# Minibinder substitutions against a MarR family regulator

The target is a MarR family transcriptional regulator from the Terrabacteria group.

Target sequence: MSRGERNRAEVVAALMDGLRQSSTASVMLSQAVASRLGINPADLEALELLHRTGPVTAGTLAEATGLTTGAITGMVDRLERAGFARRERDPVDRRRVYIRADGQAGEQAIAPLFASMARAMVALCAEYRDEELALLADFITRANALTIDETTKLRQEPRPPGDGDLPTPG

Starting minibinder: PGVFSSPFFSRAMVDVAQEKIDSGDLDPAHARRMPRAFERILEIENRVYRELIAAGSFTPESAQRLVQRRLAQ

All structures and binding outcomes here are computed predictions, not measurements.

## The flanking helices

The first mutant is Glu19Asp/Gln68Asp, with the starting design as template. Binder Glu19 forms a salt bridge with target Arg119, while Gln68 hydrogen-bonds to the backbone of target Thr141 and rests against Ala145. Predicted affinity is roughly maintained, and the template stays. The shorter Asp19 loses the bridge and Asp68 only grazes target Ile148, so the original contacts seem dispensable.

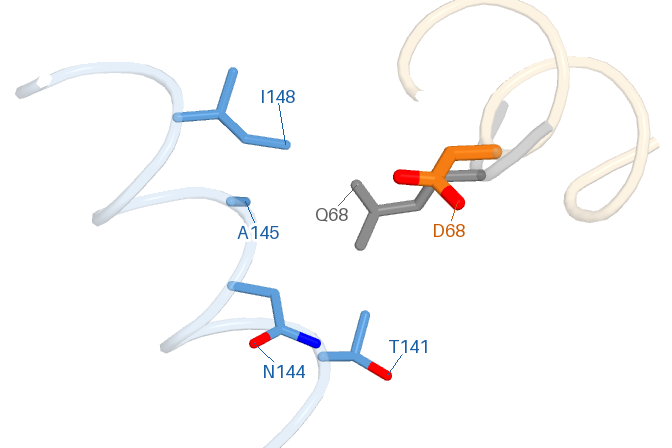
Gln68Asp near target Thr141, Ala145 and Ile148, with the old side chain gray, the new one orange and target residues blue. The close-ups each come from a single predicted structure, whose polar contacts are dashed; a bond that most other predictions lack is treated as absent in the text.

## The N-terminal loop and first helix

In Val3Ala/Phe8Tyr/Phe58Trp, binder Val3 starts against target Ser26, Leu29 and Phe114; Phe8 against Leu47, Glu48, His51, Ile110 and Phe114; and Phe58 against Leu49 and Ala64. Modelled affinity shows no real departure from the template, which is kept. Ala3 retains its backbone hydrogen bonds but packs only against target Leu29. Tyr8 trades target Leu47 for Gly106, and Trp58 keeps the same partners. Small gains and losses may cancel.

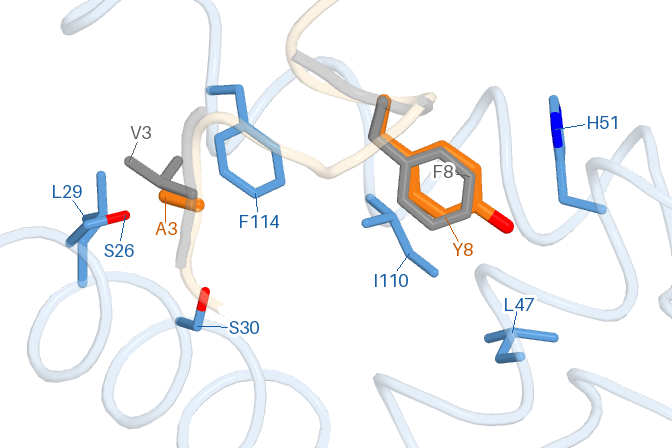
Phe8Tyr and Val3Ala with target Ser26, Leu29, His51, Ile110 and Phe114.

Pro7Lys/Phe8Ile changes the start of the first helix, where Pro7 lies against target Glu48, His51 and Arg52 beside the Phe8 ring. The pair is expected to weaken binding greatly and is dropped. Lys7 merely brushes target His51, and Ile8 shifts toward Glu107 and Ala111, leaving Leu47, Glu48 and His51. Binder Val3 also loses its hydrogen bonds to target Ser26. A rigid proline and a flat ring probably seat this segment better than a flexible chain and a branched one.

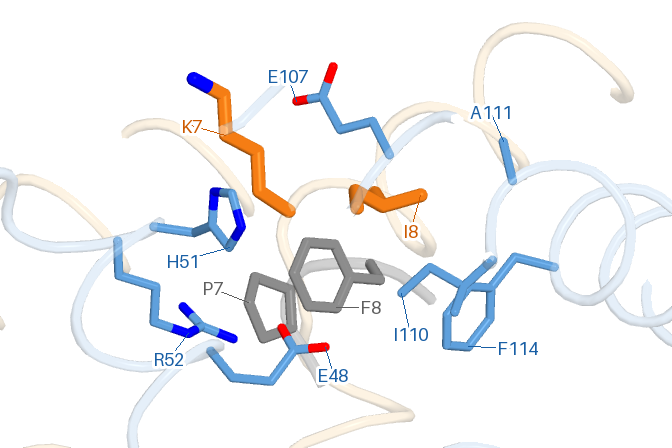
Phe8Ile and Pro7Lys among target Glu48, His51, Arg52, Glu107 and Phe114.

Ser5Asp/Phe8Ser replaces the same ring along with Ser5, whose backbone hydrogen-bonds to target Arg52. The prediction leaves the binder holding the target far less tightly, so the template stands. The mutant cannot be placed reliably on the target. Serine is probably too small and polar to fill the ring's site, though Asp5 may contribute.

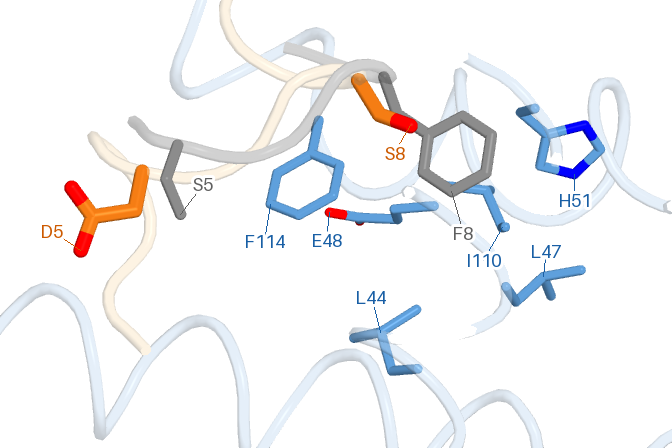
Phe8Ser and Ser5Asp with target Leu47, Glu48, His51, Ile110 and Phe114.

Pro7Tyr/Met13Trp/Phe58Tyr alters Pro7, Phe58 and Met13, which contacts target Ala118 and Val122. Computed binding is down against the template, and none is kept. Tyr7 and Tyr58 retain their predecessors' partners, while Trp13 exchanges target Ala118 for Met121. Binder Phe8 loses target Leu47 and Phe9 loses Met121, suggesting that added bulk disturbs the neighbouring rings.

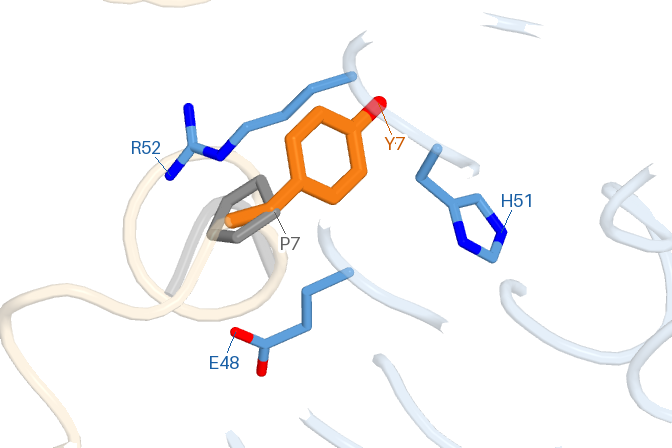
Pro7Tyr beside target Glu48, His51 and Arg52.

In Pro1Gly/Phe8Tyr/Asp25Glu, the outgoing Pro1 touches target Glu45 and hydrogen-bonds through its backbone to Ser30. Phe8 occupies its site by target His51 and Phe114, and Asp25 has no lasting contact. The predicted verdict is improved binding, and this mutant becomes the template. Gly1 keeps the backbone bond, Glu25 stays off the target, and Tyr8 holds the ring's partners except Leu47. Tyrosine plausibly suits this partly polar site, but the contacts neither explain the gain nor assign it to one substitution.

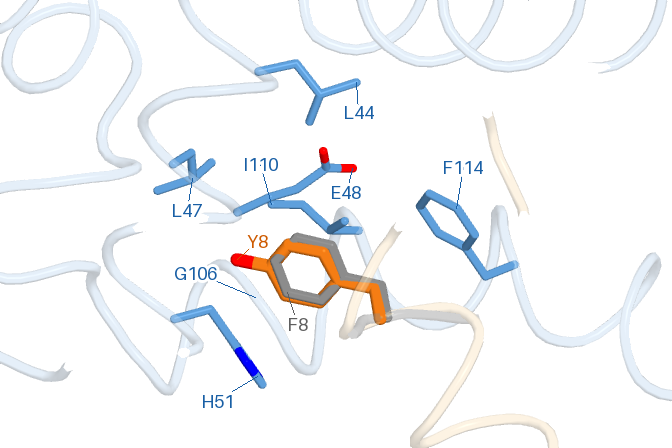
Phe8Tyr surrounded by target Leu47, Glu48, His51, Gly106, Ile110 and Phe114.

Phe4Tyr/Ser6Thr/Tyr49Leu follows. Binder Phe4 nestles against target Ser26, Met117 and Met121; Ser6 hydrogen-bonds to Glu48 and touches Phe114; and Tyr49 covers Leu49, Arg52 and Thr53. Predicted affinity worsens sharply, and the mutant is discarded. No dependable bound arrangement emerges. A hydroxyl among methionines, a branched residue in the loop or the lost Tyr49 ring could each be responsible.

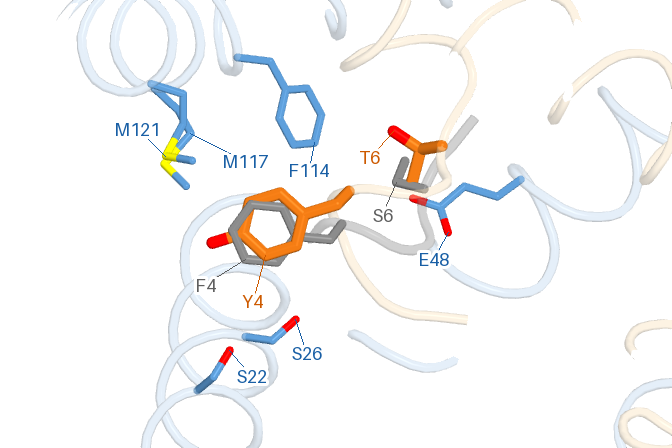
Phe4Tyr and Ser6Thr near target Ser26, Glu48, Phe114, Met117 and Met121.

Phe4Met/Arg65Tyr changes Phe4 together with third-helix Arg65, which forms a salt bridge with target Asp149 and hydrogen-bonds to Thr152 and the Ile148 backbone. Modelled affinity declines from the template, which remains. Met4 keeps both target methionines but loses Ser26, and binder Val3 loosens its hold there too. Tyr65 only leans on target Ile148. Either the loosened loop or the missing polar bonds could account for the decline.

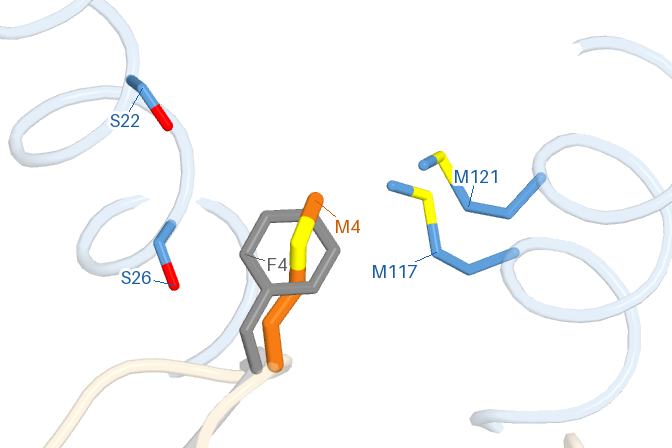
Phe4Met with target Ser22, Ser26, Met117 and Met121.

Phe4Tyr/Tyr8Arg/Phe9Tyr alters the binder's aromatic cluster, including Phe9, which sits against target Phe114, Met117 and Ala118. The set is expected to weaken binding severely and is not kept. Arg8 gains a salt bridge to target Glu107 and hydrogen bonds to His51 and the Gly106 backbone, but leaves Glu48. Tyr9 keeps its partners, while Tyr4 trades target Ser26 and Met121 for Leu29. Binder Gly1 and Val3 lose backbone bonds, so the new polar contacts apparently cannot compensate for a displaced loop.

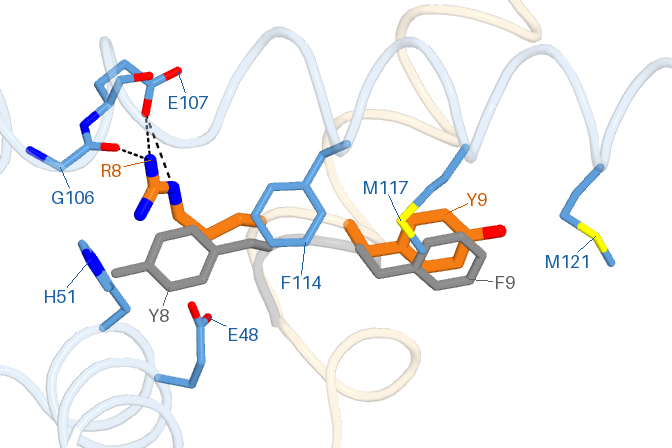
Tyr8Arg and Phe9Tyr among target His51, Glu107, Phe114 and Met117.

## Around target Arg52

In His30Glu/Glu45Asp/Ser62Ala, only binder Glu45 starts with a steady contact, a salt bridge to target Arg52. The mutant probably binds much less tightly, according to the prediction, and the template is unchanged. Asp45 keeps the bridge, while Glu30 and Ala62 stay off the target, so the contacts do not explain the drop. Aspartate's poor helix propensity is one possibility.

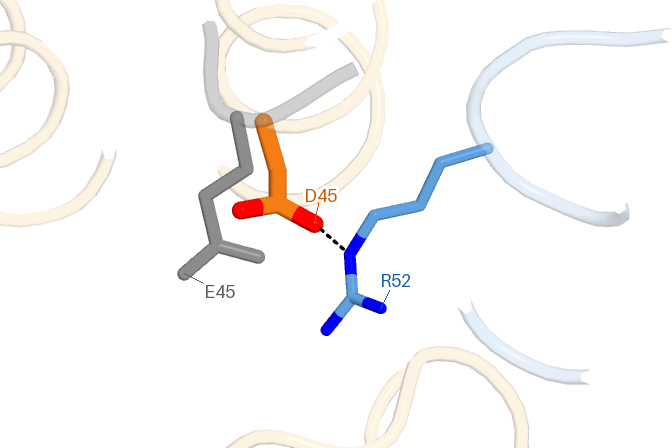
Glu45Asp next to target Arg52.

Ser5Asn/Arg33Glu replaces Ser5, with its backbone bond to target Arg52, and Arg33, which has no persistent partner. Computed binding is up, making this the new template. Asn5 keeps the bond and Glu33 remains off the interface. Binder Asn46 gains a hydrogen bond to target Arg52, while Gly1 and Arg50 lose bonds to Ser30 and Thr53, respectively. The benefit may be indirect, perhaps through loop shape or overall charge.

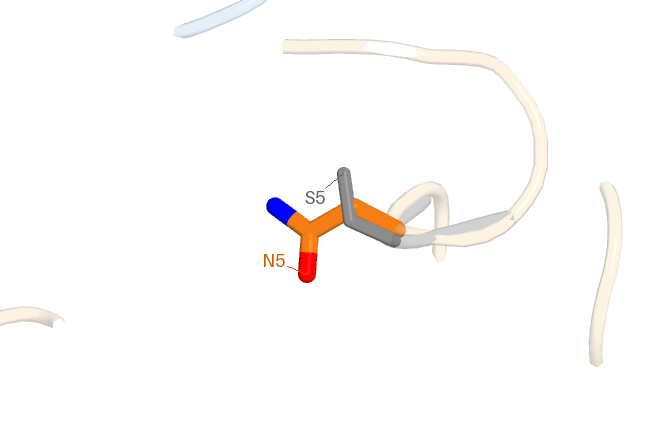
Ser5Asn, with no target residue close enough to be drawn.

## The loops and their neighbours

Val3Ala/Phe58Trp again replaces the valine against target Ser26, Leu29 and Phe114 and the ring against Leu49 and Ala64. The predicted verdict is reduced binding, and the template stays. Trp58 keeps its partners, and Ala3 keeps its backbone bonds but loses packing with target Ser26 and Phe114. The pair was neutral when introduced with Phe8Tyr, which may have masked its cost, although the templates differ.

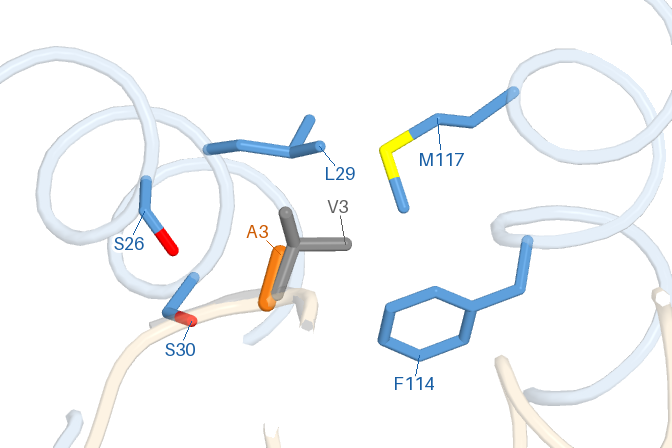
Val3Ala near target Ser26, Leu29, Ser30 and Phe114.

In Leu26Met/Met34Leu, binder Leu26 initially touches target Val122, and Met34 has no steady target contact. Predicted affinity worsens greatly, and neither is kept. Met26 only skims target Val122, and Leu34 makes no contact. Farther away, binder Asn46 loses its hydrogen bond to target Arg52 and Ile53 leaves Thr53, hinting at a shift in the binder's own helix packing.

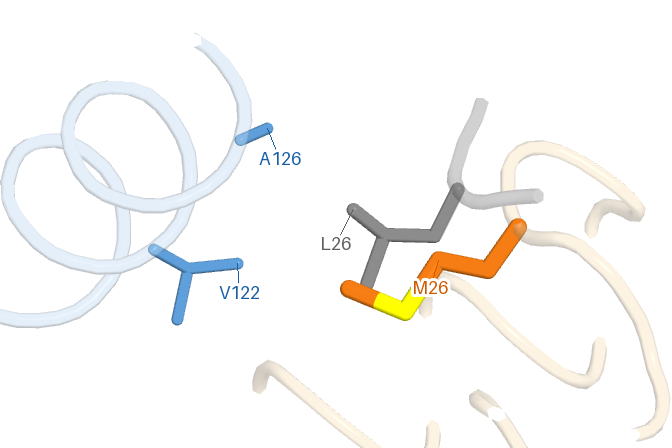
Leu26Met beside target Val122 and Ala126.

His30Glu/Glu45Asp/Phe58Trp changes His30, now grazing target Asp130, along with Glu45 at target Arg52 and Phe58 at Leu49 and Ala64. Modelled affinity falls far below the template, which is retained. Asp45 keeps its bridge, but binder Asn46 and Arg50 lose hydrogen bonds to target Arg52, and Trp58 loses Leu49. Glu30 makes no contact and might be repelled by target Asp130. Both mutants carrying His30Glu/Glu45Asp fare poorly, implicating the pair without separating its members.

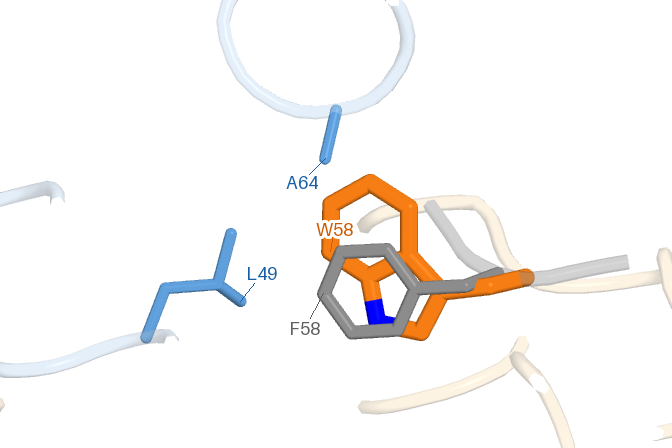
Phe58Trp with target Leu49 and Ala64.

Pro7Asn/Phe58Met removes the proline against target Glu48, His51 and Arg52, and the ring against Leu49 and Ala64. It is expected to weaken binding substantially and is dropped. Asn7 offers only a backbone hydrogen bond to target Glu48, and Met58 reaches only Ala64. Binder Asn46 and Arg50 again lose their bonds to target Arg52. The flexible replacements probably fit this surface less snugly.

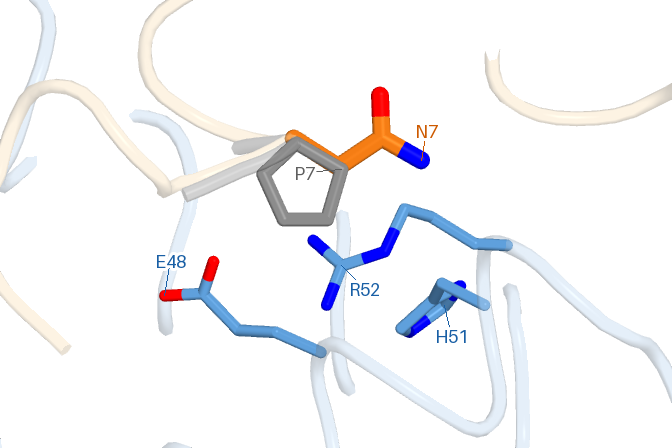
Pro7Asn near target Glu48, His51 and Arg52.

Ser10Asn/Leu42Lys/Phe58Tyr changes Phe58 plus Ser10 and Leu42, which both lightly touch target Arg52. The predicted complex is much less tight, and the template holds. Asn10 makes no steady contact, Lys42 brushes target His51, and Tyr58 keeps Leu49 and Ala64. Binder Pro7 loses contact with target Arg52 and Asn46 loses its hydrogen bond there, possibly because lysine brings a like charge nearby.

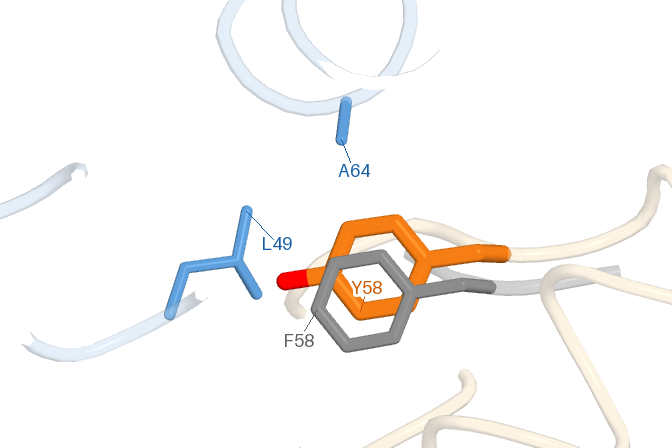
Phe58Tyr beside target Leu49 and Ala64.

## The resulting interface

The best design carries Pro1Gly/Ser5Asn/Phe8Tyr/Asp25Glu/Arg33Glu. It is predicted to bind far better than the starting design, with a confidently modelled interface.

Final sequence: GGVFNSPYFSRAMVDVAQEKIDSGELDPAHAREMPRAFERILEIENRVYRELIAAGSFTPESAQRLVQRRLAQ

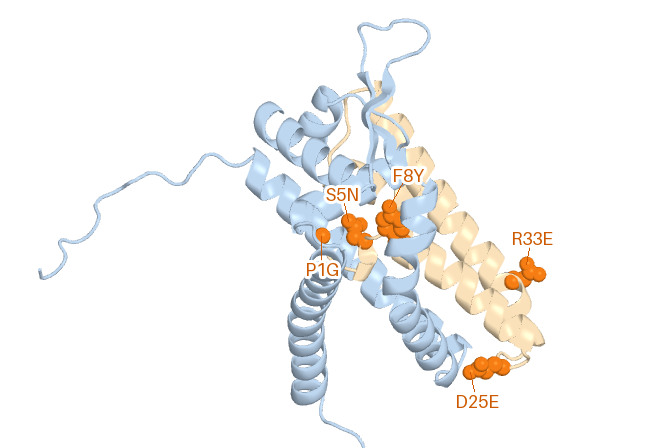
The whole final complex, target pale blue and binder pale orange, with side chains that differ from the start as orange spheres.

The predictions favor a binder anchored by its N-terminal loop and first helix. Binder Val3 supplies backbone bonds to target Ser26 and Ser30 plus nonpolar packing, while Phe4 and Phe9 cover target Met117 and Met121. Position 8 suits an aromatic ring, tyrosine or phenylalanine, against target His51, Ile110 and Phe114, preceded by small Ser6 and rigid Pro7. Binder Met13, Val16 and Leu26 extend the hydrophobic contact to target Val122.

Around target Arg52, the models favor binder Glu45 for charge, Asn46 for hydrogen bonding and Tyr49 for cover, with Phe58 against target Leu49 and Ala64. Binder Arg65 pairs with target Asp149, whereas the contacts of Glu19 and Gln68 appear optional.

Because substitutions came in groups, the cautions are inferences. The predictions argue against nonaromatic residues at binder position 8, replacing Phe4 or Pro7, combining His30Glu with Glu45Asp, and bringing positive charge near target Arg52. No replacement for binder Phe58 appears in an improved mutant, and even the conservative Leu26Met/Met34Leu exchange carries a large predicted cost.